Student: What chemical problem does this site on 5-hydroxyisourate hydrolase pose for a minibinder?

Tutor: It combines strand backbone that needs hydrogen-bond partners with hydrophobic side chains set among histidines and basic residues. A binder has to cover the greasy parts while satisfying the polar groups beside them. All the structures and binding effects we discuss are computed, not measured.

Student: The target sequence is: MAFCVGSPATGPWPMSGTQESQADGMSEVGKGTLTTHVLNTATGLPAAGLAVRLAQLQEPGLQWMELAQRHTDADGRCQPLLAPGQAKAGTYKLHFETAEYWQGLGHTSFYPFVEVVFIITDPAQKLHVPLLISPYSYTTYRGS

The starting binder, 64 residues long, is: GLERIFHIKVSKEYPESKIEIFNEDGNLLMEDELPNGPIEFANGVEYESEDDDYIYYVLRTPKQ

The first trial is T61V. In strand 6, the binder's Thr61 rests against target Thr41 and hydrogen-bonds to its backbone. If the design acquires this substitution, which way would predicted binding move?

Tutor: Upward, most likely, so this variant becomes the incumbent, our best design so far. Val61 only grazes target Thr41 and Ser134. Valine has threonine's shape without the hydroxyl, so perhaps the old hydrogen bond does not repay the cost of removing that group from water.

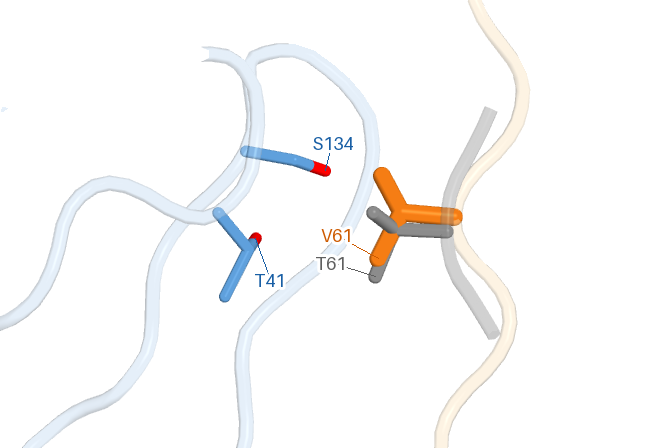
T61V near target Thr41 and Ser134, with the old side chain gray, the new one orange and target residues blue. Only one of the repeated predictions is pictured each time, with dashes for its possible hydrogen bonds; a bond that most other predictions lack is treated as absent in the text.

Student: In strand 1, binder Phe6 lies against target Thr41. Does F6L make the association less stable?

Tutor: Yes, it is predicted to be less stable, and Phe6 stays. Leucine still touches Thr41, while binder Gln64 shifts from target Tyr136 to His107. A flat ring may cover this patch better than a smaller, branched side chain.

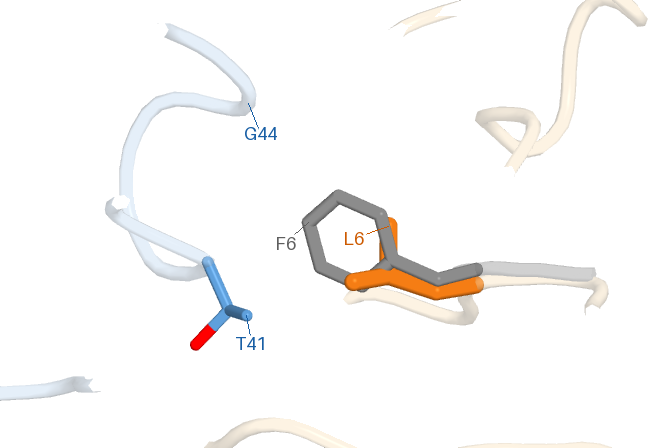
F6L beside target Thr41 and Gly44.

Student: The binder's loop residue Asn36 hydrogen-bonds to target Gln125 and pairs backbones with Ser144. Binder Glu40, in strand 4, pairs backbones with target Arg142 and also bonds to Ser144. Any binding benefit from N36T+E40P?

Tutor: None. It's a large predicted liability, and no reliable bound arrangement emerges. Proline lacks the backbone NH used in strand pairing, which makes E40P a suspect, but the two substitutions are not separated.

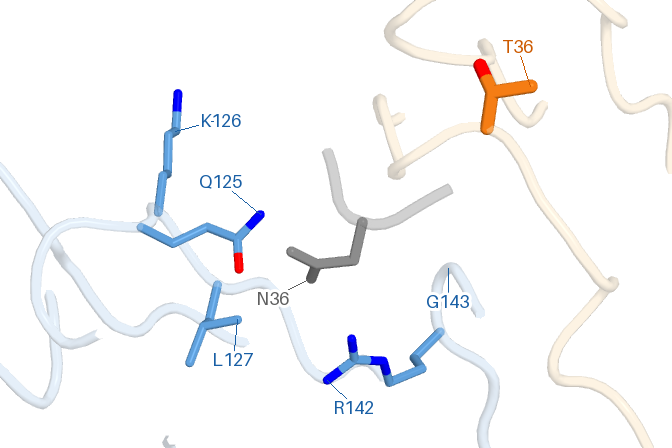
Overlay of N36T near target Gln125, Lys126, Arg142 and Gly143.

Student: Back at binder Phe6 and its contact with target Thr41, does F6W reduce the binder's hold?

Tutor: Yes, the modelled hold is reduced. Trp6 hydrogen-bonds to the Thr41 backbone and reaches target Thr43 and Gly44, but binder Ile21 and Met30 both lose target Leu132. The bulky indole may gain local contacts at the expense of packing nearby.

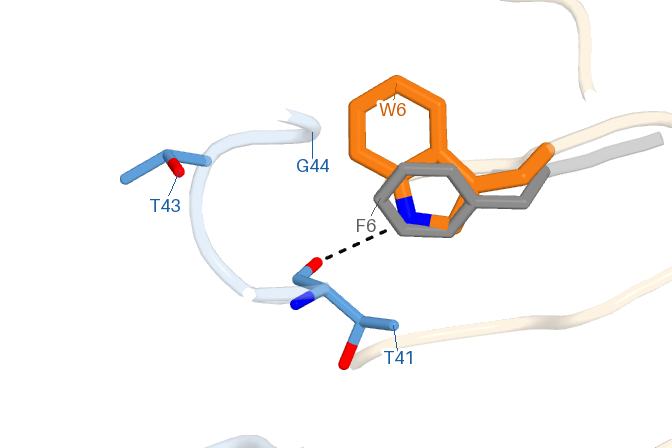
F6W with target Thr41, Thr43 and Gly44.

Student: N36Q lengthens the binder residue that bonds to target Gln125 and Ser144. Relative to the incumbent, would it be expected to raise or lower binding?

Tutor: Neither; predicted binding is about the same, so Asn36 is kept. Gln36 instead bonds to the backbone of target Lys126 and touches Gly143. Another neutral amide seems able to trade one set of contacts for a comparable one.

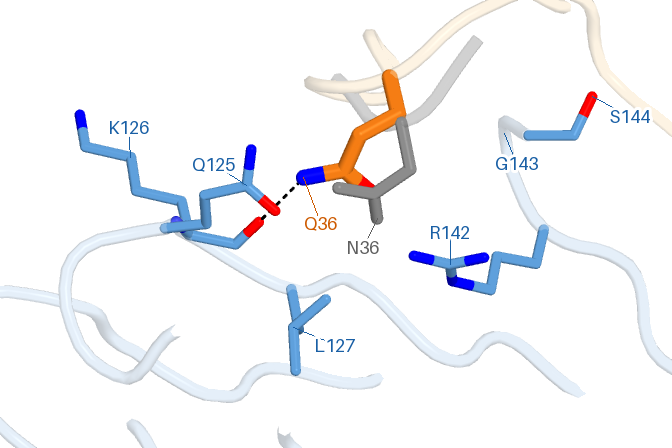
N36Q among target Gln125, Lys126, Gly143 and Ser144.

Student: N36D+P38A changes that same asparagine along with binder Pro38, whose backbone in strand 4 bonds to target Ser144. Where would computed binding go?

Tutor: Downward, most likely. Ala38 keeps the backbone bonds and Asp36 still reaches target Gln125, but position 36 loses Ser144. Binder Leu34 and Pro35 also come away from target Arg142 and Lys126, respectively. The loop appears less well seated, though either substitution could be responsible.

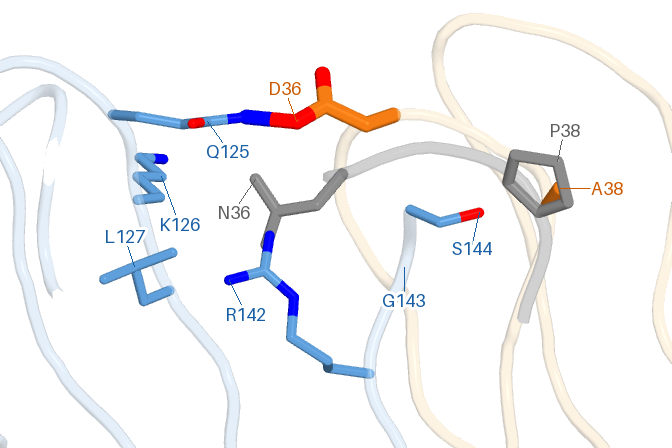
N36D+P38A near target Gln125, Lys126, Arg142 and Ser144.

Student: Binder Leu29, in strand 3, sits against target Leu39 and Gly44, and Pro38 has those bonds to target Ser144. Does L29V+P38D destabilize the association?

Tutor: No, it is predicted to become far more stable, and both substitutions join T61V in the incumbent. Val29 keeps the same partners, and Asp38 keeps the backbone pairing with Ser144. Binder Met30 gains target Pro130 and binder Pro35 gains Ser144, while binder Leu34 moves from target His128 and Tyr141 to Gly143. Replacing proline may let the loop settle differently around the target's chain end, but the gain belongs to the pair.

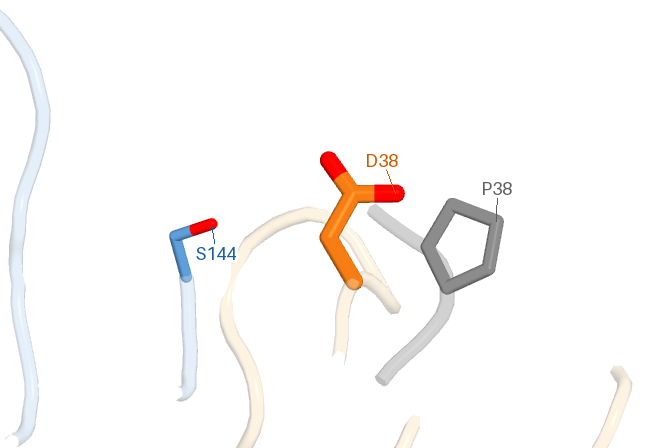
Overlay of P38D beside target Ser144.

Student: Binder Asn36 now rests on target Ser144 and pairs with its backbone. Any benefit from N36D alone?

Tutor: None. It's a severe liability in the prediction. Asp36 forms a salt bridge with target Arg142 and touches Gly143 and Ser144, yet the backbone bond disappears, as it does in the earlier aspartate variant. That bond, or the loop shape supporting it, may be worth more than the new charge pair.

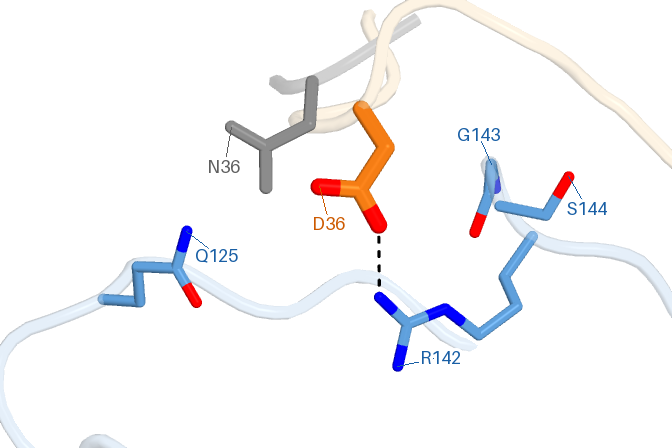
Overlay of N36D with target Gln125, Arg142, Gly143 and Ser144.

Student: F6T+N36Y replaces the binder's ring on target Thr41 and its amide by target Ser144. Does that loosen the hold?

Tutor: Yes, the predicted hold is greatly reduced, with no trustworthy placement from which to read contacts. Losing the ring at position 6 would fit the leucine result, and tyrosine might crowd the loop, but both are conjectures.

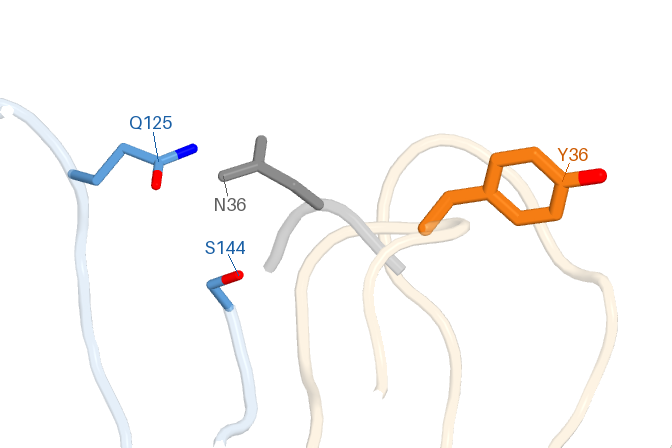
Overlay of N36Y near target Gln125 and Ser144.

Student: In the incumbent's strand 6, Val61 contacts target Thr41 and Pro62 contacts target Ser137. Would V61N+P62L be expected to raise or lower binding?

Tutor: Lower it, most likely by a lot. Asn61 hydrogen-bonds to target Thr41 and Ser134, but Leu62 finds no lasting partner, and binder Asn36 loses its backbone bond to target Ser144. A polar group at 61 may again be costly to bury, or losing proline may unsettle the strand.

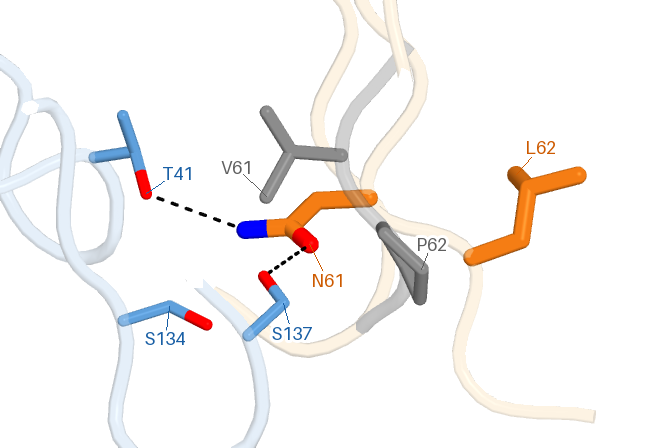
V61N+P62L with target Thr41, Ser134 and Ser137.

Student: Binder Ile21, in strand 2, meets target Leu132, while the binder's loop residue Lys63 just brushes target Tyr136. Which direction would modelled binding take with I21L+K63R?

Tutor: Sharply downward, most likely. Leu21 still meets Leu132, and Arg63 has no persistent contact. Binder Met30 loses target Pro130, and the loop gives up two contacts with target Ser144. Different branching at 21 could shift the binder's seating, although Arg63 cannot be ruled out.

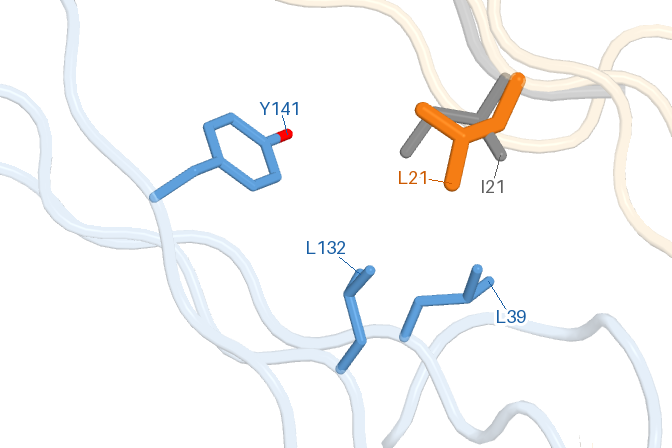
I21L among target Leu39, Leu132 and Tyr141.

Student: The binder's loop residue Leu34 leans on target Gly143. Does L34K make the complex less stable?

Tutor: Yes, much less stable by prediction, and its geometry is too uncertain to describe. Lysine may bring a charge into a partly buried spot that suits a hydrocarbon side chain. Repulsion from the target's nearby Arg142 is also possible.

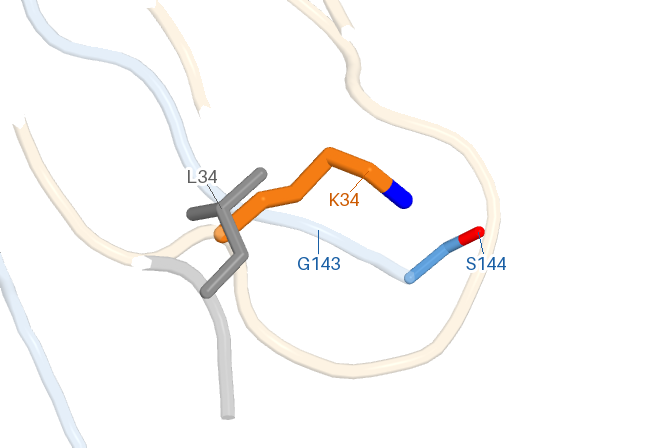
L34K beside target Gly143 and Ser144.

Student: Binder Ile19, in strand 2, touches target Tyr141, and the binder's terminal Gln64 touches target Tyr136. Any binding benefit from I19Y+Q64F?

Tutor: None. The pair is a predicted liability. Tyr19 hydrogen-bonds to target His128 and Tyr141, and Phe64 spreads over target Ala42, His107, Pro135 and Tyr136. However, binder Ile21 loses target Leu132 and binder Val29 loses target Gly44. As with Trp6, added bulk may disturb packing that already fits.

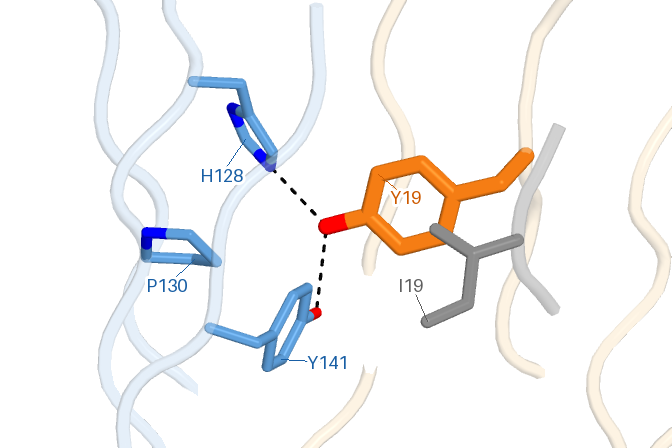
I19Y with target His128, Pro130 and Tyr141.

Student: Binder Ser17 sits in a loop without any consistent target contact. Does S17A weaken the hold?

Tutor: Yes, the computed hold is far weaker. Ala17 has no consistent contact either, so the interface contacts don't explain this. The serine hydroxyl might support the binder's own loop.

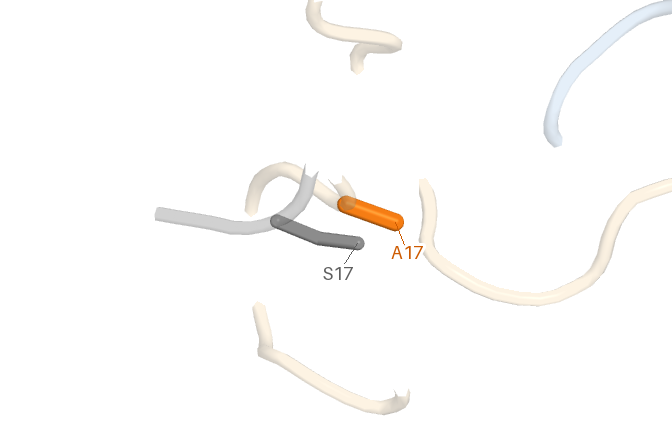
S17A, with no target residue close enough to be drawn.

Student: Binder Phe6 rests on target Thr41, and binder Ile39, in strand 4, on target Tyr141. Against the incumbent, is F6Y+I39V predicted to raise or lower binding?

Tutor: Raise it, most likely, and both substitutions are carried forward. Tyr6 lies against target Thr41 and Gly44 and hydrogen-bonds to both backbones. Val39 keeps Tyr141, and binder Asn43 gains packing against target Thr139. Tyrosine plausibly adds polar anchoring without tryptophan's bulk, though valine's share of the gain is unknown.

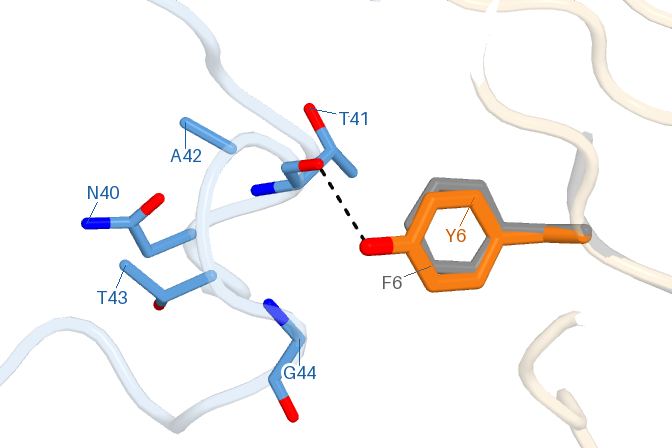
F6Y beside the target stretch from Asn40 to Gly44.

Student: Binder Asp38 pairs backbones with target Ser144, and binder Val39 touches target Tyr141. If D38P+V39I restores the starting residues, which way would predicted binding move?

Tutor: Steeply downward, most likely, so the incumbent stands. Both positions keep their partners, but binder Leu34 returns to target His128 and Tyr141, binder Met30 loses target Pro130, and binder Gly37 loses its backbone bond to Ser144. This largely reverses the rearrangement seen with L29V+P38D. Position 38 is common to both trials, which suggests, without isolating it, that it governs how the loop sits.

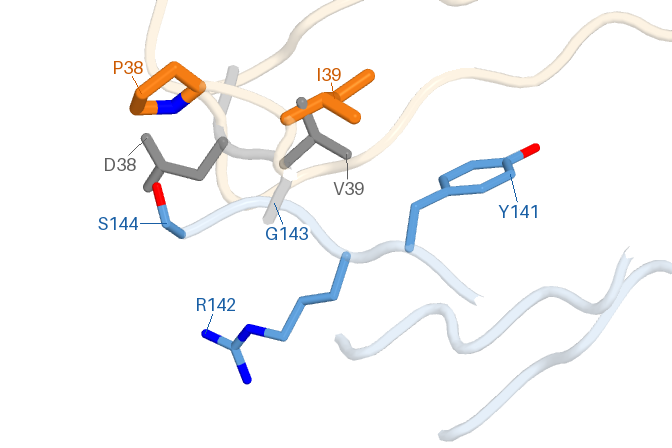
D38P+V39I with target Tyr141, Arg142, Gly143 and Ser144.

Student: Which design is best overall?

Tutor: The one carrying F6Y+L29V+P38D+I39V+T61V. It is predicted to bind far better than the start, and its interface is modelled with confidence. Its sequence is: GLERIYHIKVSKEYPESKIEIFNEDGNLVMEDELPNGDVEFANGVEYESEDDDYIYYVLRVPKQ

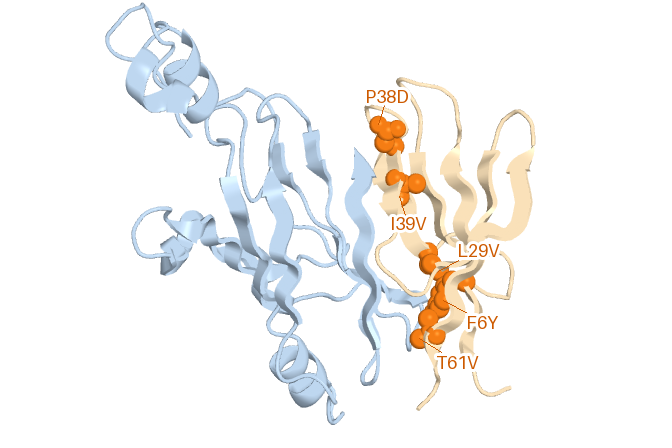
The whole final complex, with the target pale blue, the binder pale orange and side chains that differ from the start as orange spheres.

Student: So what does this target want from a binder?

Tutor: The predictions favor backbone pairing along the target's last strand: binder residues 36 to 38 with Ser144, Glu40 with Arg142, and Ala42 with Thr140. Around that pairing, they prefer leucine at binder position 34, a neutral amide at 36, and Asp38 in company with valines at 29 and 39.

They also favor moderately sized hydrophobic side chains, with binder Ile19 and Val39 on target Tyr141, Ile21 and Met30 on target Leu132, and Val61 on target Thr41. Binder position 6 suits a single aromatic ring, tyrosine in the best design. Binder Asp32 engages target His37, His128 and Arg77, though no trial tests it.

The predictions disfavor Lys34, Asp36, Ala17, and leucine or tryptophan at 6. Paired substitutions also cast doubt on proline at 38 or 40, Tyr19, Leu21 and Asn61. Extra hydrogen bonds or salt bridges tend not to pay when they cost the binder its packing against target Leu132 or its backbone pairing with target Ser144.